A minibinder against a DsbD N-terminal domain protein

The target is an alphaproteobacterial protein containing an N-terminal domain of the kind found in the thiol:disulfide interchange protein DsbD.

Target sequence: MKITETIKKTTFIWAVVAVMTPVIMLENLQAENLSSRWIIDQYTKSRLFVGGYDAQKQLLRLGWQVNLKAGWKTYWRSPGDAGLPPRWTWGDNRNIRHIAVSWPEPKLLNIFDMDTYIYDHQVILPIDVAVGDMDKPTFIALDLEYMICEDICIPKEGRYHLEIPAFQDIEVSLFQKALLDRYTGLVPVRISGEETMVKLDVTRKNTLLIQLSENIVNVENIIIEGPEGAMFGQAVAEGKNQFSVPYNAPQPLEGVTLTLTLLGGAGEMEVIVQP

The starting binder has 77 residues: MFEATLREEDDDYTFEATLFYRRLSDGTVEIVRAEATLRRKDGTVRELEVFMQRRIPAEDLPAFFEALADRIARYFR

Folding the sequences together gives this model.
């Protein structure tokens, strides 16, 4: 019996088996975690991970995570006066009907009288994946281009791959689930059928008037997303639940769909309305 | 890609900003990026980049750039 060689090989094998265990054990651990490799550099670390699923809706619940070095920021889907939105390229995905990215509430950053909507420290973007067949594996390939900035800016590209088993075989990490649930809870609630809660008026030149229902309280900021080329300034309180927003648009806004993100108060809302 | 440069010099500092933009066929410009550097008398250097995707009438470009540069200069102070 090779006790000394076995102890050296077993110590190496056990240290390697704790870290470098046979492929079957590593595959089981990866299936349980269901996370892409971390992409790590001097300023960021990022991944794509599974945080859950909903079999009734045939949805996978993913998160794109980025952790940023202190002082560095990245941008919301509509950055404001400066910044670049991320660019999503979904590659040769399999077993997918559609993909939807959700956006936790951003922070407002005002620097040199320019308003931008950012994330710092850590963000997880929730991603809902409608699958074609929940009894089959799903393959996700994402190429994400995004910008990180302090005083200078660095373009980033993340390439993420996930192989996800059939829904009945998914074992979701409790930590990944908790992380995704937390950031999902920060996504403003979309209310597209709530037009009676918000009224818009564009009769004044280059001014959008916003009237909120009295039931909407403590609104501190309103972010407006409109058609390409439209620029919206800061909302200014004009009276009880009334705001004015200076804007420039290439075309009249009458009948044009706008998305309003109401920030502050007990809960954040996204409201889809037409002036 | 076109560039415009603005320079300001004071007893205490030098300031330089560069605006990068494209000319479009419809008489507008697309502003892509601004760079700025402030060099103080004591050798301190501050640098800044601002990326954007903003389209404005070409005739508005000088005023836009002057206002942006002035805001960045105030931020450095």
């Amino acid at each position: 019996m090779k006790i000394t060689e076995t102890i050296k090989k077993t110590t190496f094998i056990w240290a390697v088996v704790a870290v470098m265990t046979p492929v079957i054990m590593l595959e089981n651990l990866q299936a349980e975690n269901l996370s892409s490799r971390w992409i790590i550099d001097q300023y960021t670390k990022s991944r794509l991970f599974v945080g859950g699923y909903d079999a009734q809706k045939q949805l996978l619940r993913l998160g794109w995570q980025v952790n940023l070095k202190a002082g560095w920021k990245t941008y919301w889907r509509s950055p404001g006066d400066a910044g670049l939105p991320p660019r999503w390229t979904w590659g040769d995905n399999r077993n997918i009907r559609h993909i939807a990215v959700s956006w936790p509430e951003p922070k407002l950053l005002n620097i040199f009288d320019m308003d931008t909507y950012i994330y710092d420290h850590q963000v997880i973007l929730p991603i809902d994946v409608a699958v074609g067949d929940m009894d089959k594996p799903t393959f996700i390939a994402l190429d994400l281009e995004y910008m990180i900035c302090e005083d200078i800016c660095i373009p980033k590209e993340g390439r993420y791959h996930l192989e996800i088993p059939a829904f009945q075989d998914i074992e979701v990490s409790l930590f990944q689930k908790a992380l995704l649930d937390r950031y999902t809870g920060l996504v403003p609630v979309r209310i597209s059928g709530e037009e009676t809660m918000v009224k818009l008026d564009v009769t004044r030149k280059n001014t959008l008037l916003i009237q909120l229902s009295e039931n909407i309280v403590n609104v501190e900021n309103i972010i407006i997303e409109g058609p390409e080329g439209a620029m919206f300034g800061q909302a200014v309180a004009e009276g009880k639940n009334q705001f004015s927003v200076p804007y420039n648009a290439p075309q009249p806004l009458e009948g044009v769909t706008l998305t309003l993100t109401l920030l502050g108060g007990a809960g954040e809302m996204e409201v889809i309305v037409q002036p | 890609m076109f560039e415009a440069t603005l320079r300001e010099e004071d007893d205490d500092y030098t300031f330089e900003a560069t605006l990068f933009y494209r000319r479009l066929s419809d008489g507008t410009v697309e502003i892509v990026r601004a760079e700025a550097t402030l060099r103080r008398k004591d050798g301190t250097v501050r640098e800044l980049e601002v990326f954007m995707q903003r389209r404005i009438p070409a005739e508005d470009l000088p005023a836009f750039f002057e206002a942006l540069a002035d805001r960045i200069a105030r931020y450095f102070r």

The site on the target combines strand residues Ile111, Met114, Met147 and Cys153 with loop residues that include Asp81 to Pro85, Phe112, Asp113, Asp151 and Ile152. The binder meets it mainly through its fourth strand and its helix. All structures and changes in binding described here come from computation, not experiment. Every swap is made in the binder, and each mutant is compared with the reference, the best design up to that point.

The first swap, Arg46 to Asn, replaces a fourth-strand residue that forms a salt bridge with target Asp151. If the binder takes it on, engagement will likely be impaired. No reliable pose emerges, but the probable cost is the charge pair, which short, neutral Asn cannot supply.

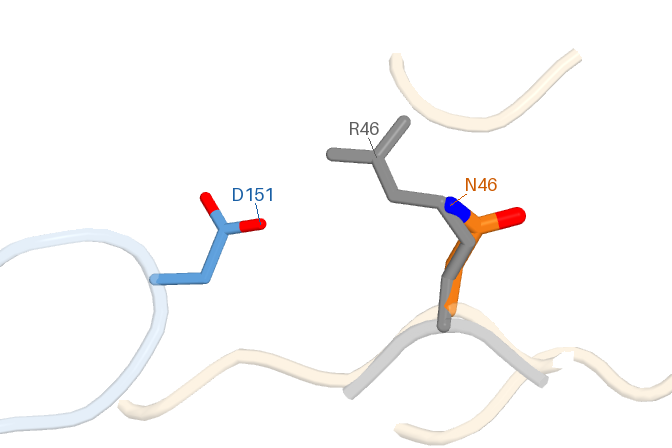
Arg46 to Asn, overlaid on the earlier pose near target Asp151, with the old side chain gray, the new one orange and the target blue. Dashes in these pictures mark polar contacts in a single prediction; only those that persist from model to model count as bonds in the text.

Phe51 to Asp changes a residue on the same strand that packs against target Leu84, Met147 and Cys153 and makes a backbone hydrogen bond with Gly83. The prediction is a much worse binder. The complex cannot be modelled with confidence; a small, charged group presumably suits this hydrophobic patch poorly.

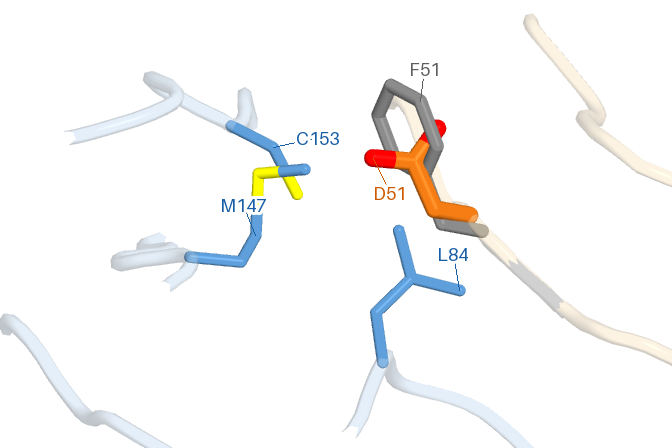
Phe51 to Asp, overlaid on the earlier pose beside target Leu84, Met147 and Cys153.

Glu49 to Asn alters a strand residue that rests on target Ile152 and hydrogen-bonds to the backbone of Asp151 and Cys153. The modelled interaction gains greatly in strength, and this mutant becomes the reference. Asn49 keeps those contacts and also packs on Cys153, while binder Tyr75 now touches and hydrogen-bonds to target Asp151. Removing a negative charge near that aspartate may relieve repulsion.

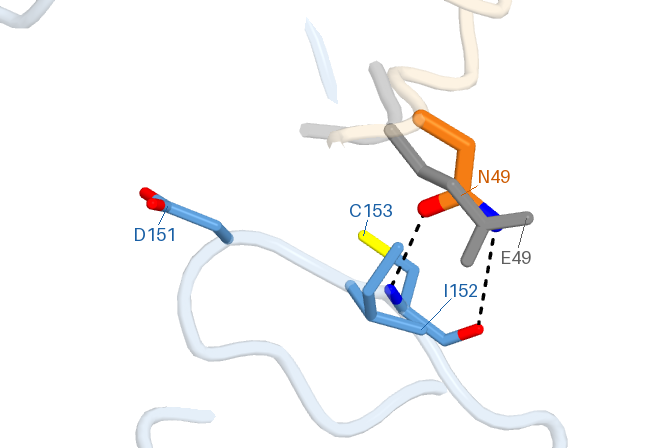
Glu49 to Asn with target Asp151, Ile152 and Cys153.

Leu48 to Asp comes with Gln53 to Val. The strand leucine lies against target Phe112 and Asp151, and the loop glutamine against Leu84. Engagement is expected to be severely impaired. There is no dependable pose, and the swaps cannot be separated, though an acid between an aromatic ring and another acid is a plausible liability.

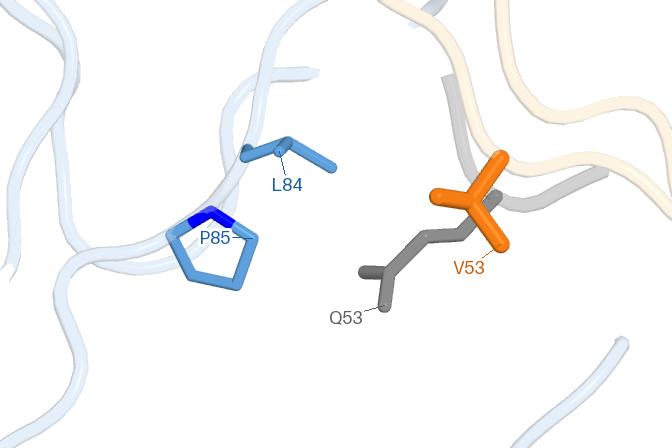
Gln53 to Val, overlaid on the earlier pose near target Leu84 and Pro85.

Asn49 to Gln and Phe51 to Tyr alter the residues lying on target Ile152 and Cys153 and on the Leu84 patch, respectively. Little change in binding is predicted, and the reference stays. Both keep their hydrogen bonds, and Tyr51 packs as Phe did. Gln49 no longer packs on Cys153, nor binder Tyr75 on target Asp151, but binder Val50 reaches target Met114. A longer amide and a hydroxylated ring appear tolerable.

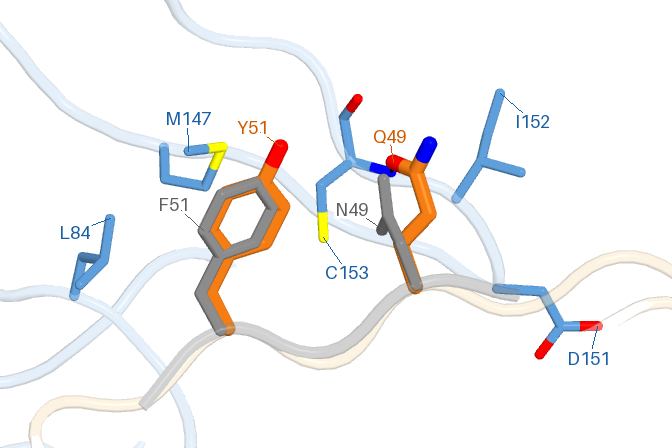
Asn49 to Gln and Phe51 to Tyr with target Leu84, Met147 and Asp151 to Cys153.

The next mutant combines Leu6 to Ile, Gly27 to Asp, Asn49 to Gln and Val50 to Ile. Leu6, on the first strand, and Gly27, in a loop, have no steady target contact; Asn49 lies along target Asp151 to Cys153, and Val50 touches Phe112. The computed interaction gains strength, and all four swaps are carried forward. Ile50 spans target Phe112 and Met114, Ile6 meets target Met1 and Ile3, and binder Met52 gains target Ala82. Gln49 again gives up packing on Cys153. Broader hydrophobic contact may explain the gain, but no single swap can be credited.

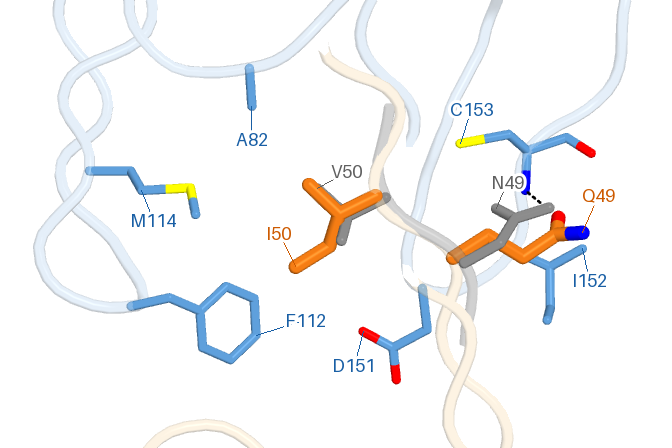
Asn49 to Gln and Val50 to Ile, with the old binder overlaid on the new pose, near target Phe112, Met114 and Asp151 to Cys153.

Glu47 to Asp, on the fourth strand, accompanies Leu68 to Val and Ile72 to Phe in the helix. Glu47 rests on target Ile152, Leu68 grazes Phe112 and Met114, and Ile72 packs on Phe112. With these swaps, engagement will likely be greatly impaired. Asp47 only brushes the target, Val68 grazes Met114 alone, and Phe72 stays on Phe112. Binder Arg74 gains a salt bridge to target Asp113, while binder Arg54 loses one to target Asp81. The reshaped helix face may fit less well, although these contacts hardly account for so large a loss.

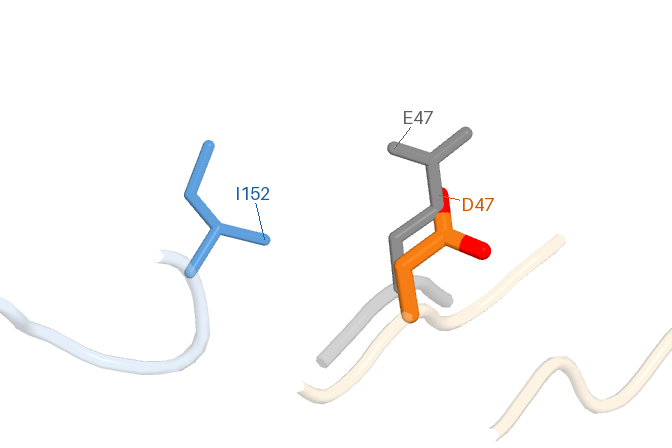
Glu47 to Asp beside target Ile152.

Gln49 to Leu, Arg55 to Lys and Tyr75 to Ala are tried together. Gln49 lies on target Ile152; Arg55, on the fifth strand, pairs with Glu228 and touches Gly229; and Tyr75, in the helix, covers Ile111, Phe112 and Asp151, hydrogen-bonding to the last. The result is a worse binder by prediction. Leu49 preserves the backbone pairing, but Lys55 loses the salt bridge and Ala75 retains only Phe112. Binder Phe76 gains contact with target Phe112 as binder Ile50 loses it. The lost tyrosine contacts and charge pair are both likely contributors.

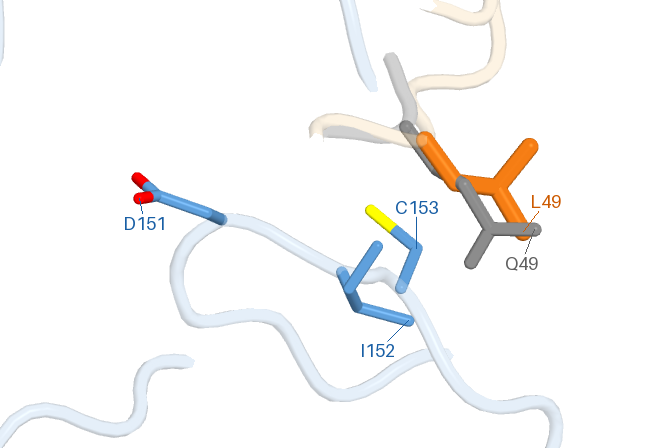
Gln49 to Leu with target Asp151, Ile152 and Cys153.

Gln49 to Phe, Phe51 to Ile and Tyr75 to Arg replace the residues on target Ile152, the Leu84 patch and the Ile111–Phe112 pair. The modelled interaction loses much of its strength. No trustworthy pose is found, so blame cannot be assigned, though giving up both existing aromatic contacts may be costly.

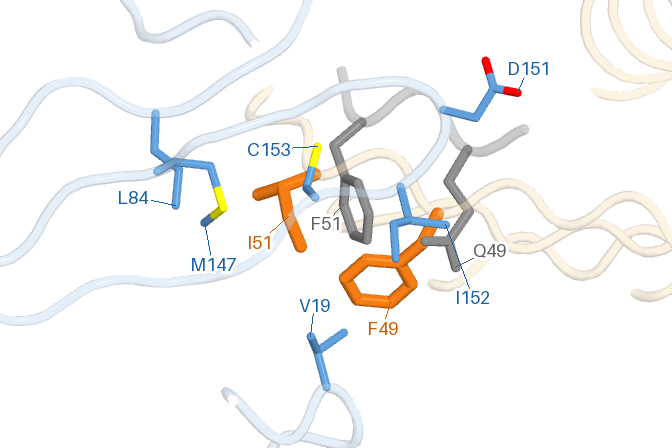
Gln49 to Phe and Phe51 to Ile with target Leu84, Met147 and Asp151 to Cys153.

Thr37 to Val changes a third-strand residue with no steady target contact, while Phe51 to Tyr revisits the ring on target Leu84, Met147 and Cys153. Engagement will likely be preserved, and neither swap is kept. Tyr51 reproduces the Phe contacts, suggesting that the ring matters more than the hydroxyl. The bridge from binder Arg54 to target Asp81 disappears without evident penalty.

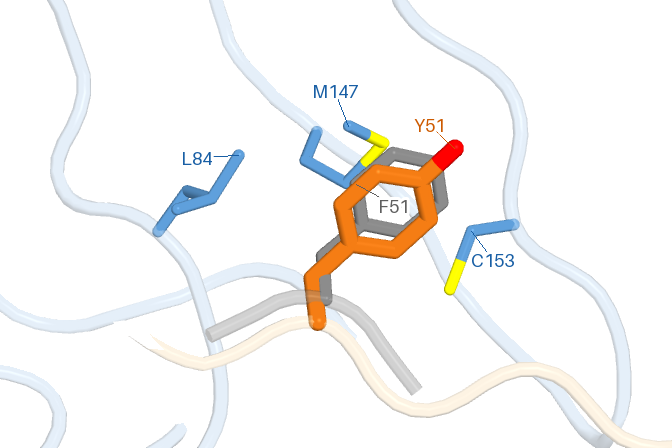
Phe51 to Tyr against target Leu84, Met147 and Cys153.

Glu8 to Asp, Leu48 to Phe and Gln53 to Arg affect a first-strand residue grazing target Met1, the leucine on Phe112 and Asp151, and the glutamine on Leu84. A far worse binder is predicted. Asp8 loses touch, Phe48 and Arg53 keep their partners, and Arg53 adds a bridge to target Glu228, but the pose shifts. Binder Ile50 trades target Phe112 for Ala82, binder Tyr75 leaves target Ile111, and the Asp81 bridge breaks. The bulkier side chains may push the binder out of place.

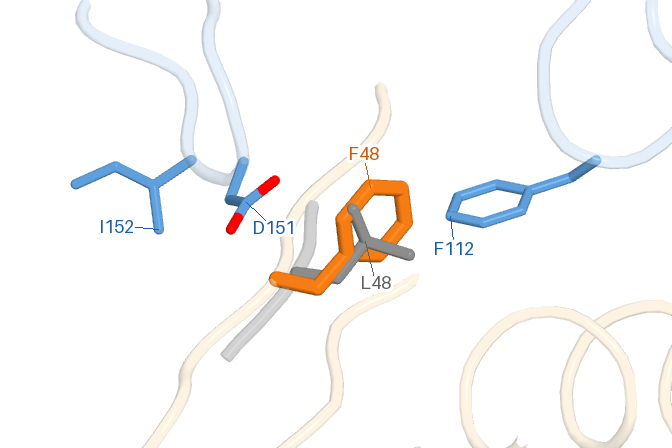
Leu48 to Phe with target Phe112, Asp151 and Ile152.

Another mutant carries Leu48 to Met, Phe51 to Met, Arg54 to Ala and Tyr75 to Asp. Leu48 and Tyr75 flank target Phe112 and Asp151, Phe51 covers the Leu84 patch, and Arg54, on the fifth strand, contacts Asp81 and Met231. The computed interaction weakens sharply. Met48 keeps its contacts, but Met51 misses target Met147, Ala54 merely grazes Met231, and Asp75 holds only Phe112. Binder Arg46 also loses its bridge to target Asp151. Thinner packing and a new acid near that aspartate probably both contribute.

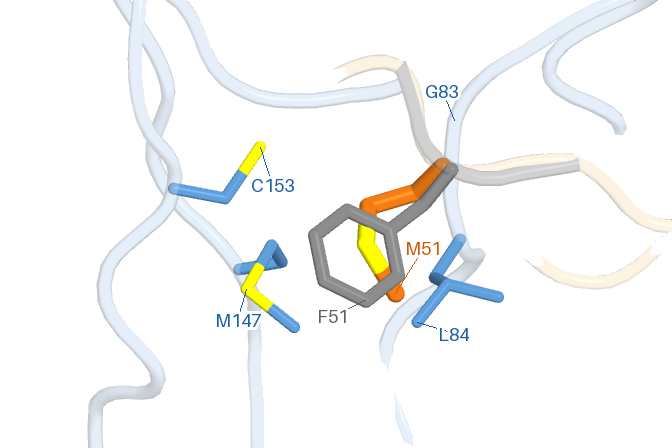
Phe51 to Met with target Gly83, Leu84, Met147 and Cys153.

Glu47 to Arg reverses the charge of the residue resting on target Ile152. Engagement is expected to be about the same, so the reference stands. Arg47 only skims Asp151 and Ile152, and the bridge from binder Arg54 to target Asp81 is lost. Position 47 seems peripheral.

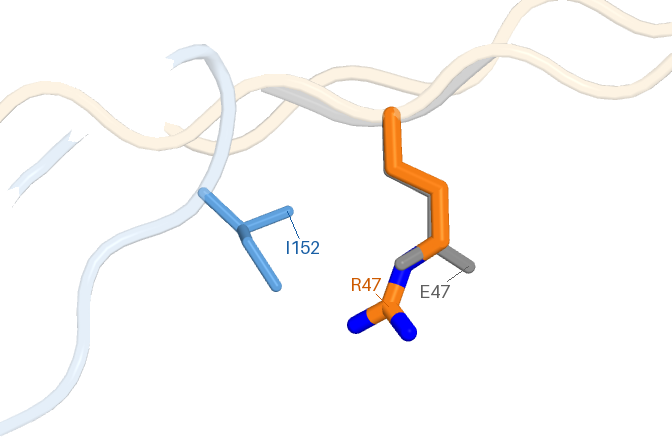
Glu47 to Arg beside target Ile152.

Glu47 to Arg, again by target Ile152, is now paired with Glu16 to Arg, at a second-strand position without steady target contact. The pair gives a better predicted binder and becomes the reference. Arg47 still only skims the target, and Arg16 makes no lasting contact. Comparison with the preceding mutant points to Arg16, at least alongside Arg47. Contacts do not explain the gain; a less negative binder may suit the site's acidic residues.

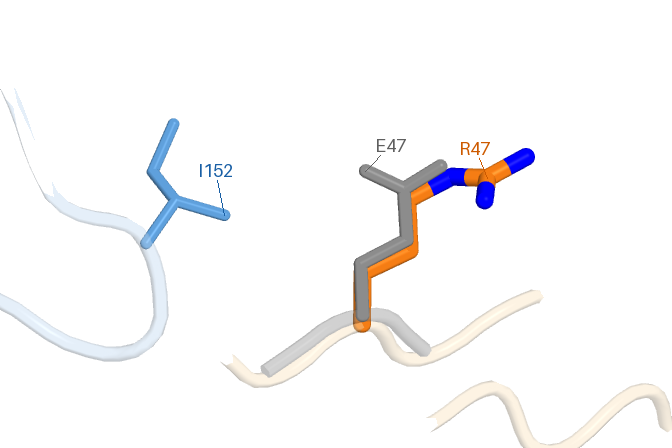
Glu47 to Arg in the double mutant, near target Ile152.

Phe51 to Tyr, on the target's Leu84 patch, is combined with Asp70 to Gly in the helix and Arg77 to Gln at the chain's end, neither position having steady target contact. The modelled interaction gains strength, and the swaps are kept. Tyr51 matches the old contacts, Gly70 and Gln77 add none, and binder Leu68 packs on target Met114 as binder Ile50 leaves it. Since the earlier Tyr51 mutants were neutral, the other swaps may act indirectly, but the cause is unresolved.

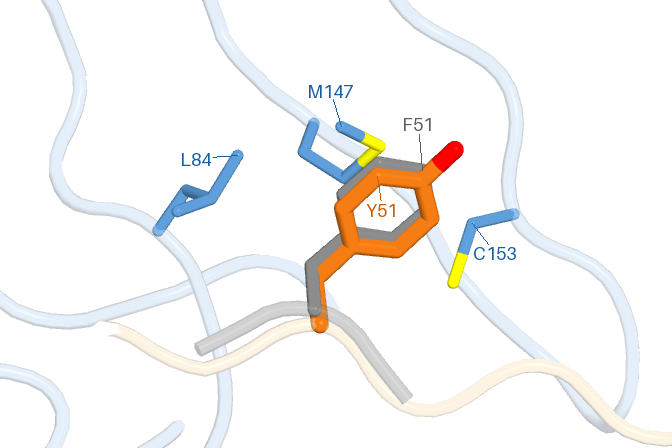
Phe51 to Tyr with target Leu84, Met147 and Cys153.

This mutant is the best overall, with a confidently modelled interface and far better predicted binding than the start.

Final sequence: MFEATIREEDDDYTFRATLFYRRLSDDTVEIVRAEATLRRKDGTVRRLQIYMQRRIPAEDLPAFFEALAGRIARYFQ

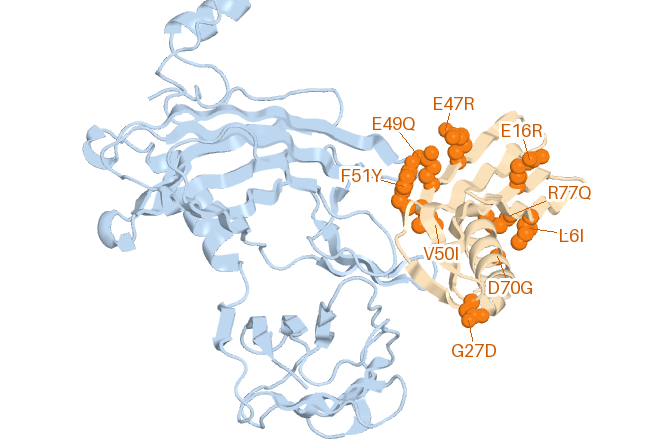
The final complex, with the target pale blue, the binder pale orange and side chains that differ from the start as orange spheres.

The predictions favor a binder strand that hydrogen-bonds to the backbone of target Gly83, Asp151 and Cys153. Along it, they favor Arg at 46 to pair with target Asp151, a neutral amide at 49, and Phe or Tyr at 51 over target Leu84, Met147 and Cys153. Target Phe112 is best served by aliphatic side chains at binder positions 48, 50 and 72, with Tyr75 also reaching target Ile111 and Asp151. Binder Arg54, Arg55 and Arg71 line the edges, though the bridge to target Asp81 appears dispensable. The clearest things to avoid are an acid at 49 or 51 and the swap of Arg46 for a short, neutral residue. Acid or aromatic bulk at 48 and replacement of Tyr75 also look unfavorable, but that evidence comes only from mutants with several swaps.